Biochemist: The target is an ASCH domain-containing protein from Eubacteriales: MILFKPEHVEPILSGCKTQTRRLGKKRWKVGSVHQCRLSYRMEPFAYVRVTAVRRERLGNITDDDARREGYLSVEAYREAFERIYGFWDPDVDVWVVDFELVRQS

The starting nanobody, numbered sequentially, is: QVKLEESGGGSVQTGGSLRLTCAASGRTFSKYDVGWFRQAPGKEREFVSGIFSEGNVMGYADSVKGRFTISRDNAKNTVDLQMNSLKPEDTAIYYCAARPEEYDFPDWEEVGYWGQGTQVTVSS

The two are predicted to dock like this:
Amino acid sequence: MILFKPEHVEPILSGCKTQTRRLGKKRWKVGSVHQCRLSYRMEPFAYVRVTAVRRERLGNITDDDARREGYLSVEAYREAFERIYGFWDPDVDVWVVDFELVRQS
Amino acid sequence: QVKLEESGGGSVQTGGSLRLTCAASGRTFSKYDVGWFRQAPGKEREFVSGIFSEGNVMGYADSVKGRFTISRDNAKNTVDLQMNSLKPEDTAIYYCAARPEEYDFPDWEEVGYWGQGTQVTVSS
């Protein structure tokens, strides 16, 4: 399962958001399918398949990556990250998880 | 099942230092991420710093970066926040929170265990 904020729902469902950056341990494998949820108590709003996983510094995000995250620019992504996490540190390492929407049935 | 107790709070002058400790009982911290949060009067609780179960620093709020240092000692079952160069703006109730290491998205309120808080007062 992968948690998201309400602002991520429409970008994921439309296919605009295909990437997420996560702190901590590597918990995703290429080819695995995950539920997308707003909380552990709520039903999933989507399913995604992991297509790539890589490690990089948070500050190495590009404008292309920001668009894949569902934001117009690196600046917009940084502001959202800071609002969500409470900090922005370009020197921390993240897992970059690429994914594609899976048809729900 | 995890009980958290904060200690080390108190009053200090601007420029002073304090060291806060979060101690766990009931279970070891070794599989928990730990975060420090603070709440000033009339404000929302804000993230200060966090540390992963394996000891890597999660991050620091911009307002404390370079002044505060988070560390953990799994043998003592503690997480510390060393606060240097304190400012009146750092005055708040400081809380520690622990979440299982498998939860990497900031959902501390839903899945975290919280301490009761310790007051830090920084006078001009």
């Amino acid at each position: 399962m992968i948690l998201f904020k309400p602002e991520h729902v429409e970008p994921i469902l439309s296919g605009c958001k295909t990437q997420t950056r996560r702190l901590g341990k590597k918990r995703w494998k290429v080819g695995s399918v995950h539920q997308c949820r707003l909380s552990y108590r709520m039903e999933p709003f989507a399913y995604v398949r992991v297509t790539a996983v890589r490690r990089e510094r948070l500050g190495n995000i590009t404008d292309d990556d920001a668009r894949r995250e569902g934001y117009l620019s690196v600046e917009a992504y940084r502001e959202a990250f800071e609002r969500i996490y409470g900090f922005w540190d370009p020197d921390v390492d993240v897992w970059v998880v690429d994914f594609e929407l899976v048809r729900q049935s | 099942q995890v009980k958290l107790e904060e200690s080390g709070g108190g009053s200090v002058q601007t420029g002073g230092s304090l060291r806060l400790t979060c101690a766990a009982s009931g279970r070891t911290f070794s599989k928990y991420d730990v975060g420090w949060f603070r709440q000033a009067p009339g404000k929302e609780r804000e993230f200060v710093s966090g540390i992963f179960s394996e000891g890597n620093v999660m991050g620091y709020a911009d307002s404390v970066k370079g002044r505060f240092t988070i560390s953990r000692d799994n043998a003592k079952n503690t997480v510390d926040l060393q606060m240097n160069s304190l400012k009146p703006e750092d005055t708040a109730i400081y809380y520690c929170a622990a979440r299982p290491e498998e939860y990497d998205f900031p959902d501390w309120e839903e899945v975290g265990y919280w301490g009761q808080g310790t007051q830090v007062t920084v006078s001009s």

Structural biologist: All structures and binding outcomes here are predictions, with no measured affinities behind them.

Biochemist: The first step combines G59Y in CDR2 with Y103L and D107F in CDR3. What happens?

Structural biologist: The variant is predicted to bind worse, so the starting design stays. Originally, G59 grazes target F87, Y103 rests against target Y40, and D107 has no steady partner. The edited binder has no reliable pose, and no single edit can be blamed.

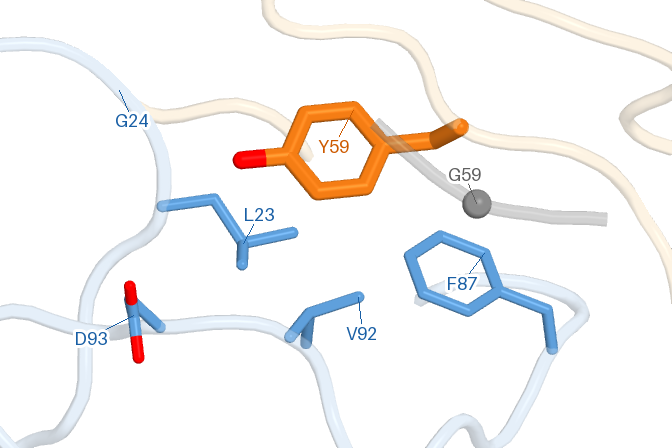
G59Y near target L23, G24 and F87, with old side chains gray, new ones orange and target residues blue. Here and below, any dashes link polar atoms that lie close in one sampled model; the text goes by what most predictions agree on, which may be fewer bonds.

Biochemist: What about V57T, in CDR2?

Structural biologist: It is superior by the score and becomes the best design so far. Threonine keeps valine's branched shape but replaces a methyl with a hydroxyl. Neither residue holds a steady contact with the target, so the contacts don't explain the gain.

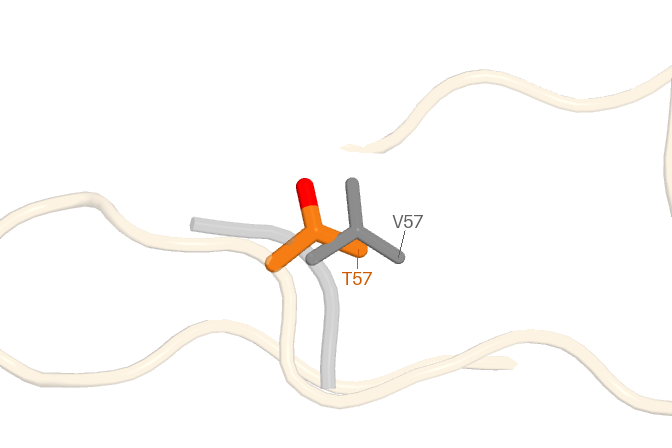
V57T, with no target residue close enough to draw.

Biochemist: Next come D33N in CDR1, E54D in CDR2 and P106I in CDR3.

Structural biologist: Together they are predicted to bind far better, and all three carry forward. Position 33 makes no steady contact before or after. The shorter D54 keeps target K25 and adds G24, while residue 106 leaves target I84 and Y85 for L3, a suitably hydrophobic partner for isoleucine.

Elsewhere, T57 now meets target L23 and D107 forms a salt bridge with target K5, although E101 loses a backbone hydrogen bond to target R27 and D104 leaves target W28. Replacing a rigid proline may let the loop resettle, but the credit belongs to the set.

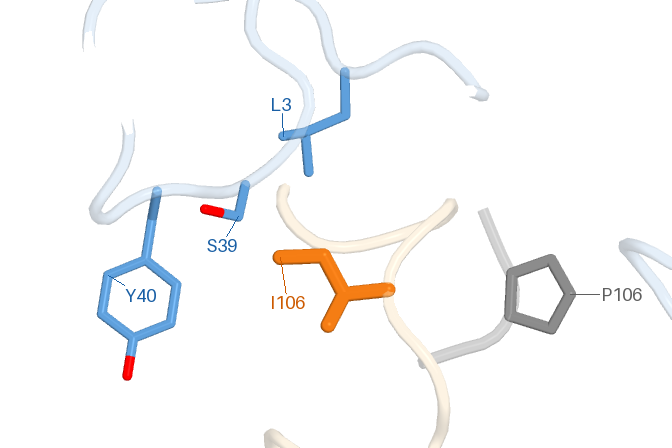
P106I with target L3, S39 and Y40, the old binder overlaid on the new pose.

Biochemist: How does F52L fare, in CDR2?

Structural biologist: It is predicted to bind much worse than the best design so far. F52 spans target L23, G24, Y85 and F87, whereas leucine reaches only L23. The binder's D54 also loses target G24, and T57 loses target L23. Hydrophobicity alone seems insufficient: this patch apparently needs the reach of the phenyl ring.

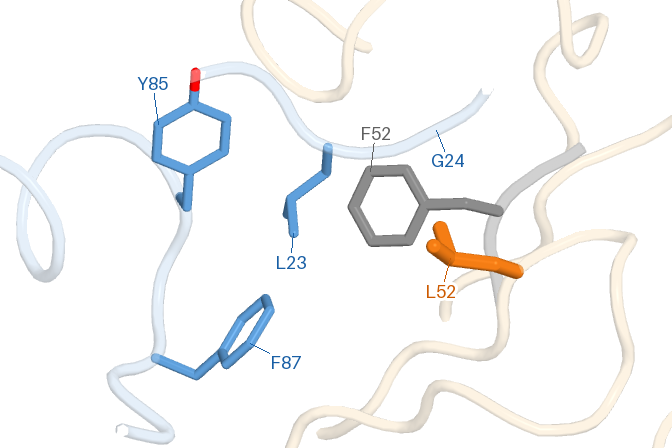
F52L with target L23, G24, Y85 and F87.

Biochemist: And D54M together with the CDR3 edits E102Y and Y103I?

Structural biologist: That combination is far inferior by the score. Beforehand, D54 lies against target G24 and K25, E102 brushes target M1, L3 and R27, and Y103 covers target L3 and Y40. Afterwards the binder cannot be placed confidently. Removing two acids near basic target residues could matter, as could losing the ring at 103.

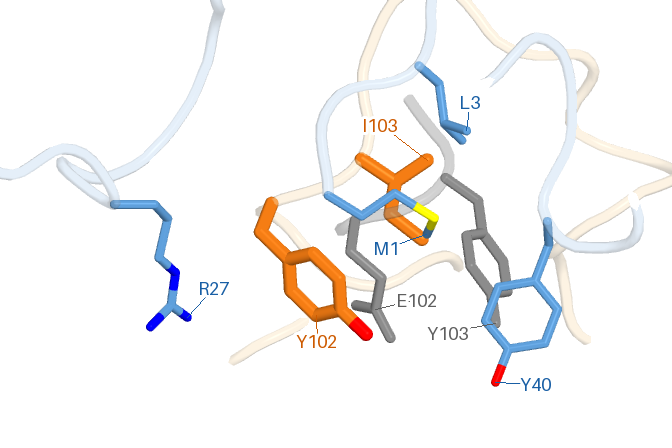
E102Y and Y103I with target M1, L3, R27 and Y40.

Biochemist: Suppose T57V puts the original valine back.

Structural biologist: That is predicted to be very harmful, so threonine stays. T57 touches target L23, but valine has no steady contact. D54 also slips off target G24, though M58 gains target F87. Since the two side chains are similar in size, I infer that the hydroxyl helps position CDR2.

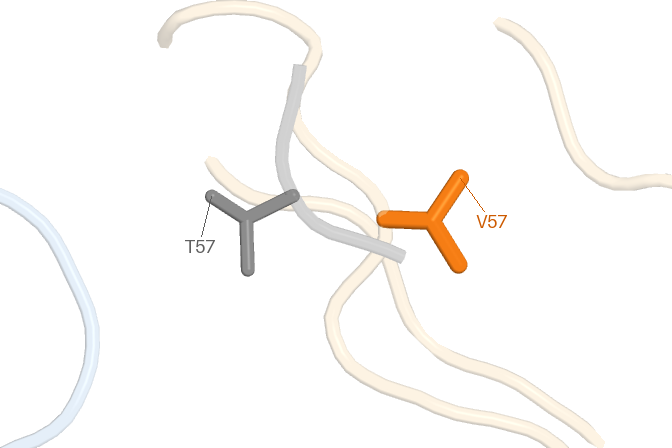
T57V, the old binder overlaid on the new pose, with no target residue close enough to draw.

Biochemist: What does D54S do?

Structural biologist: The binder is predicted to bind far worse. Serine gives up aspartate's contacts with target G24 and K25, and T57 loses target L23. E101 regains its backbone hydrogen bond to target R27, without rescuing the design. A short, negatively charged side chain probably suits the spot beside that target lysine.

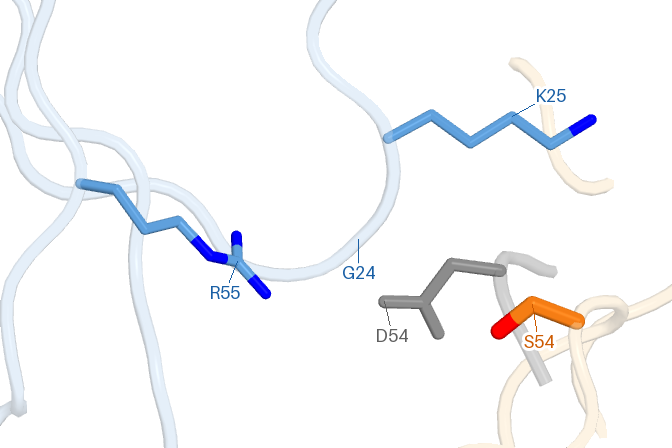
D54S with target G24, K25 and R55.

Biochemist: Now take F52E and G59P in CDR2, with D104T in CDR3.

Structural biologist: By the score, this is greatly inferior, and no dependable pose emerges. It puts a charge where F52 meets a largely hydrophobic patch, stiffens the backbone where G59 skims target F87, and removes the acid bridging target R22 and R27. Any of these could contribute.

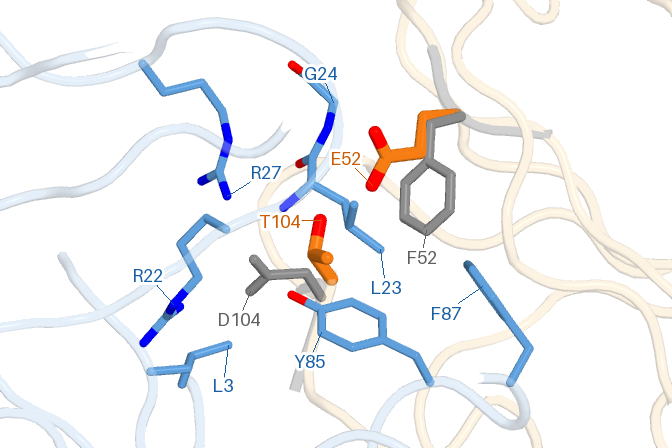
D104T and F52E with target R22, R27, L23 and F87, the variant overlaid on the earlier pose.

Biochemist: What comes of S53Y, also in CDR2?

Structural biologist: It is predicted to be strongly harmful. Serine only grazes target K25, while tyrosine lies against it. However, E101 switches its salt bridge from target K25 to R27, and D54 loses target G24. The ring may win its own contact by disturbing those of other binder residues.

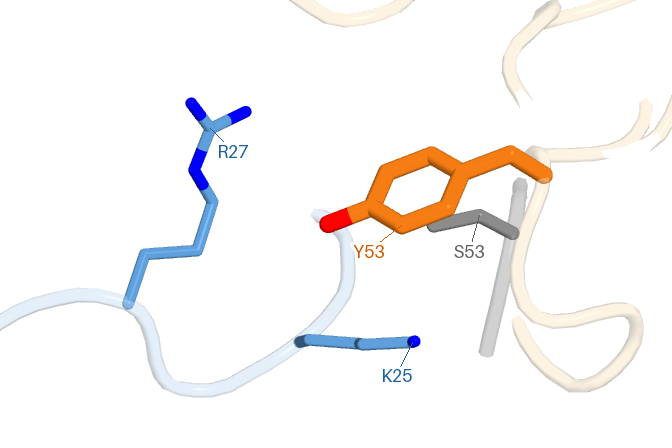
S53Y with target K25 and R27.

Biochemist: How about K31N in CDR1, along with T57L and I106V?

Structural biologist: The trio is predicted to bind much worse. Residue 31 loses its faint contact with target K25, residue 57 leaves target L23, and residue 106 moves from target L3 to Y85. The D107 bridge to target K5 and the D54 contact with target G24 also go. This undoes the contacts gained in step three, though the edits' shares are unknown.

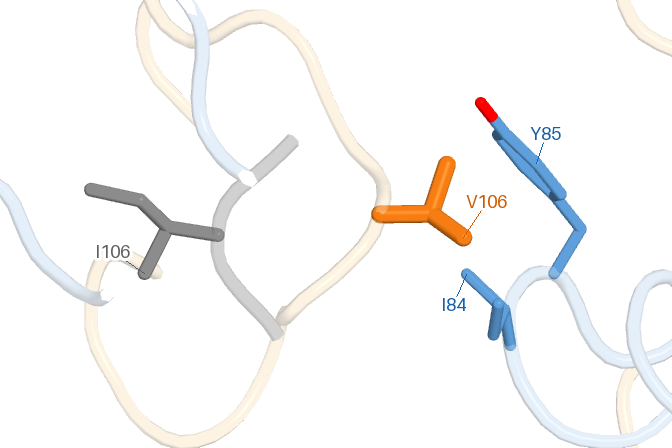
I106V with target I84 and Y85, the old binder overlaid on the new pose.

Biochemist: And T57R on its own?

Structural biologist: It is far inferior by the score. Threonine sits against target L23, but with arginine there is no trustworthy pose to inspect. Considering valine and leucine too, this position seems to favor a side chain that is both compact and polar.

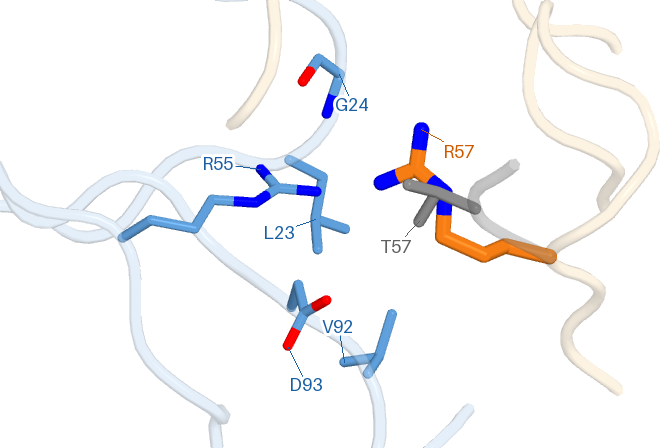
T57R with target L23, G24, R55 and V92.

Biochemist: What happens with G59Q?

Structural biologist: Predicted binding is much worse, and the binder's placement becomes uncertain. Glycine makes only slight contact with target F87, so its value may lie in leaving room or allowing a particular backbone shape. That would also fit the variants carrying tyrosine or proline here.

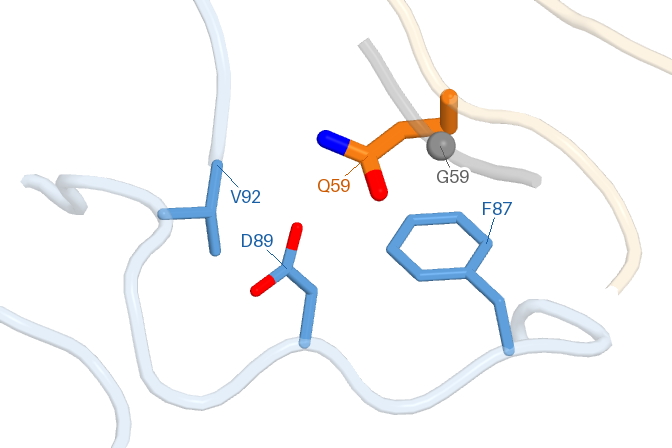
G59Q with target F87, D89 and V92.

Biochemist: How does D107F do by itself?

Structural biologist: It is predicted to be harmful. The salt bridge to target K5 gives way to hydrophobic contacts with target L3 and L38. I106 shifts from target L3 to I84, and E102 gains a backbone hydrogen bond to target R27. The new contacts apparently don't repay the lost charge pair and the displaced isoleucine.

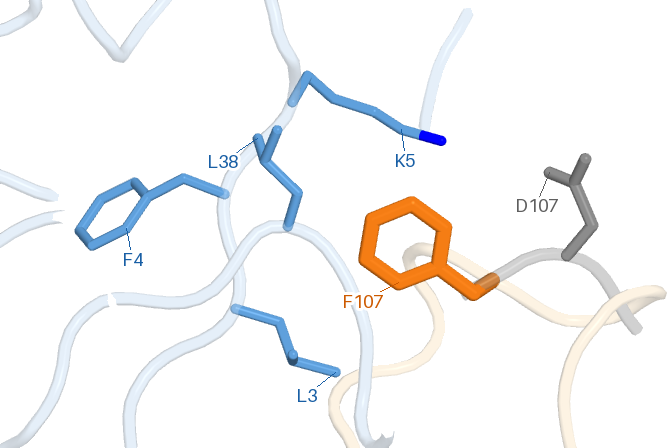
D107F with target L3, F4, K5 and L38.

Biochemist: And reversing a CDR3 charge with D104R?

Structural biologist: That is predicted to bind far worse, with no convincing pose. Aspartate forms salt bridges with both target R22 and R27. An arginine would bring a bulky positive group to two positive partners, so repulsion is a likely cause.

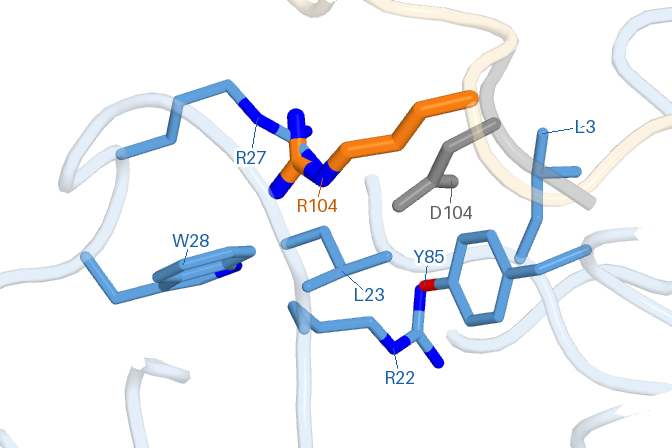
D104R with target R22, R27 and W28, the variant overlaid on the earlier pose.

Biochemist: The next step joins F52Y, E102G and I106F.

Structural biologist: It is markedly inferior by the score. Y52 keeps target L23 and G24 but loses Y85 and F87. G102 retains only a light touch on target R27, F106 still meets target L3, and D104 gains packing against target R22. Tyrosine's hydroxyl may fit the aromatic patch poorly, but the other edits could be responsible.

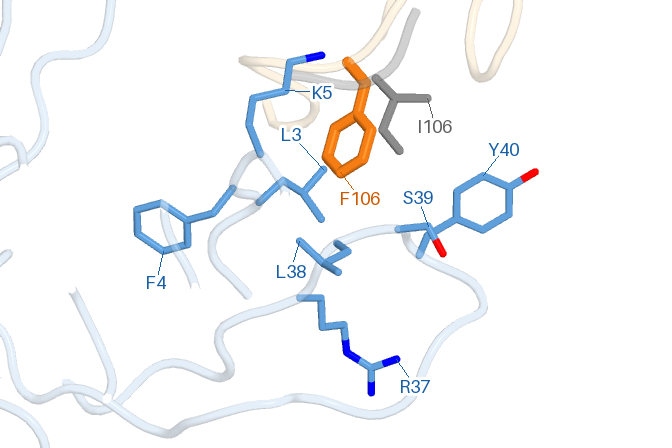
I106F with target L3, K5, L38 and Y40.

Biochemist: What about K31Y, S53R and G59N together?

Structural biologist: They are predicted to be very harmful, leaving the pose unresolved. K31 and S53 had lightly touched target K25, and G59 target F87. Arginine would place a positive charge near that lysine, and positions 53 and 59 have each fared badly when enlarged alone, so there are several plausible causes.

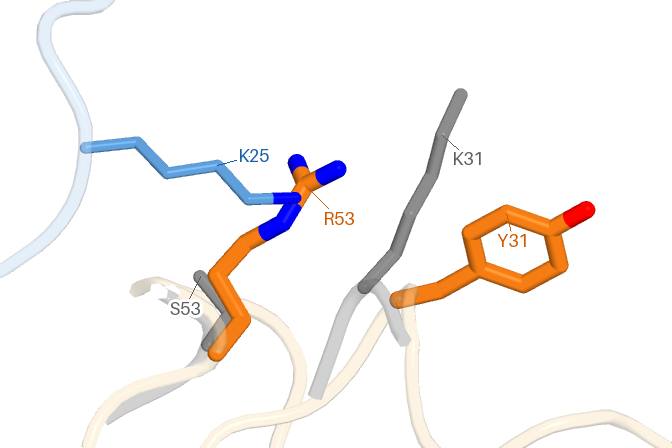
K31Y and S53R with target K25, the variant overlaid on the earlier pose.

Biochemist: And M58T in CDR2, with E101D and F105L in CDR3?

Structural biologist: This variant is predicted to bind worse. Residue 58 remains peripheral, and D101 keeps the salt bridge to target K25. The biggest contact change is at 105: phenylalanine nestles among target L3, F4, K5, R22, I84 and Y85, with a backbone hydrogen bond to K5, whereas leucine merely brushes target R27 and Y85. F52 also loses target G24, and T57 target L23. The leucine is a suspect, but this step doesn't isolate it.

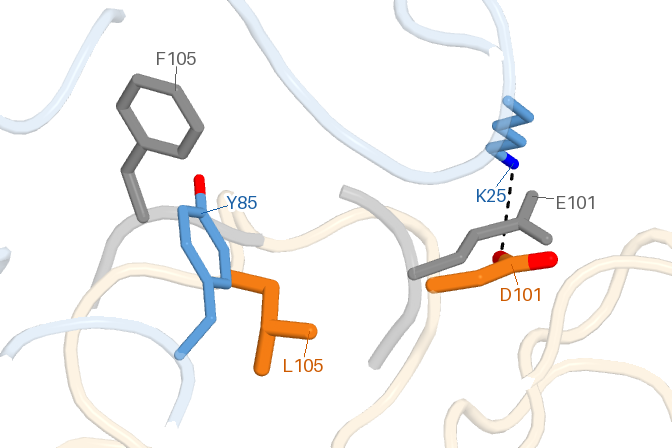
F105L and E101D with target K25 and Y85, the old binder overlaid on the new pose.

Biochemist: What does E101D do alone?

Structural biologist: It is inferior by the score. The shorter acid still bridges target K25, and exchanges packing on target R27 for a backbone hydrogen bond. Meanwhile, D104 loses its salt bridge to target R27 and picks up W28. Glutamate's extra length may let both binder acids keep their partners.

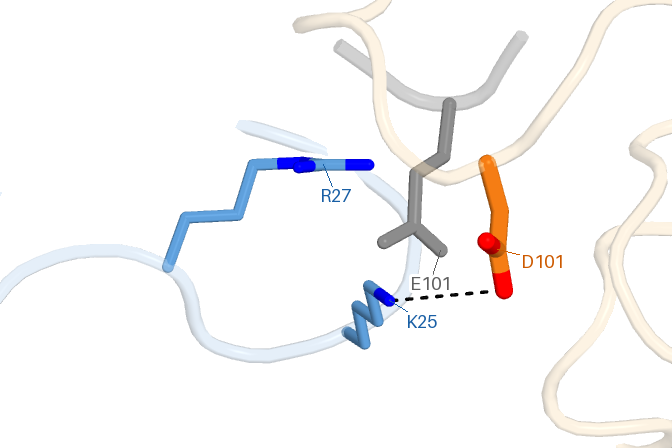
E101D with target K25 and R27.

Biochemist: And F105S?

Structural biologist: Serine is predicted to bind worse. It only grazes target Y85, giving up the ring's broad contacts and the backbone hydrogen bond to target K5. As with leucine, a smaller side chain seems unable to fill this site.

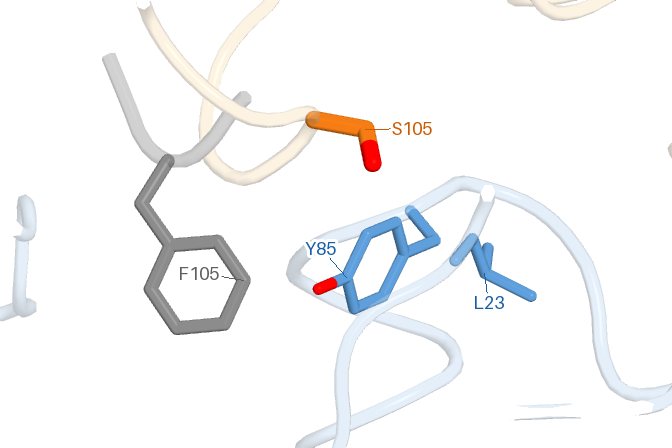
F105S with target L23 and Y85, the old binder overlaid on the new pose.

Biochemist: Which design is best overall?

Structural biologist: The one from step three, carrying D33N, E54D, V57T and P106I. It is predicted to bind far better than the start, with moderate confidence in its interface: QVKLEESGGGSVQTGGSLRLTCAASGRTFSKYNVGWFRQAPGKEREFVSGIFSDGNTMGYADSVKGRFTISRDNAKNTVDLQMNSLKPEDTAIYYCAARPEEYDFIDWEEVGYWGQGTQVTVSS

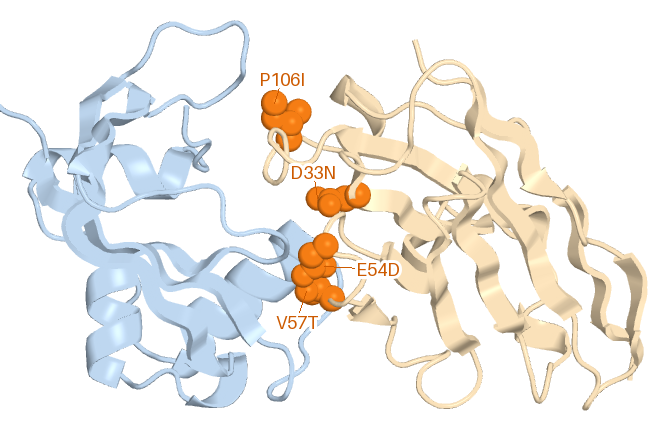
The final complex, target pale blue and binder pale orange, with side chains that differ from the start as orange spheres.

Biochemist: So what does this target want from a binder?

Structural biologist: The predictions favor two phenylalanine anchors: F52 across target L23, G24, Y85 and F87, and F105 among target L3, F4, K5, R22, I84 and Y85. Around them, framework F47 meets target G86 and F87, Y103 meets target L3 and Y40, and I106 meets target L3, though none of these three is tested alone.

They also favor acids facing the target's basic residues: D54 and E101 at K25, D104 at R22 and R27, and D107 at K5. CDR2 does best with small residues at 53 and 59 and threonine at 57. By these predictions, avoid shrinking the anchors, removing or reversing those charges, shortening E101, or adding bulk to CDR2, even when it offers a new contact.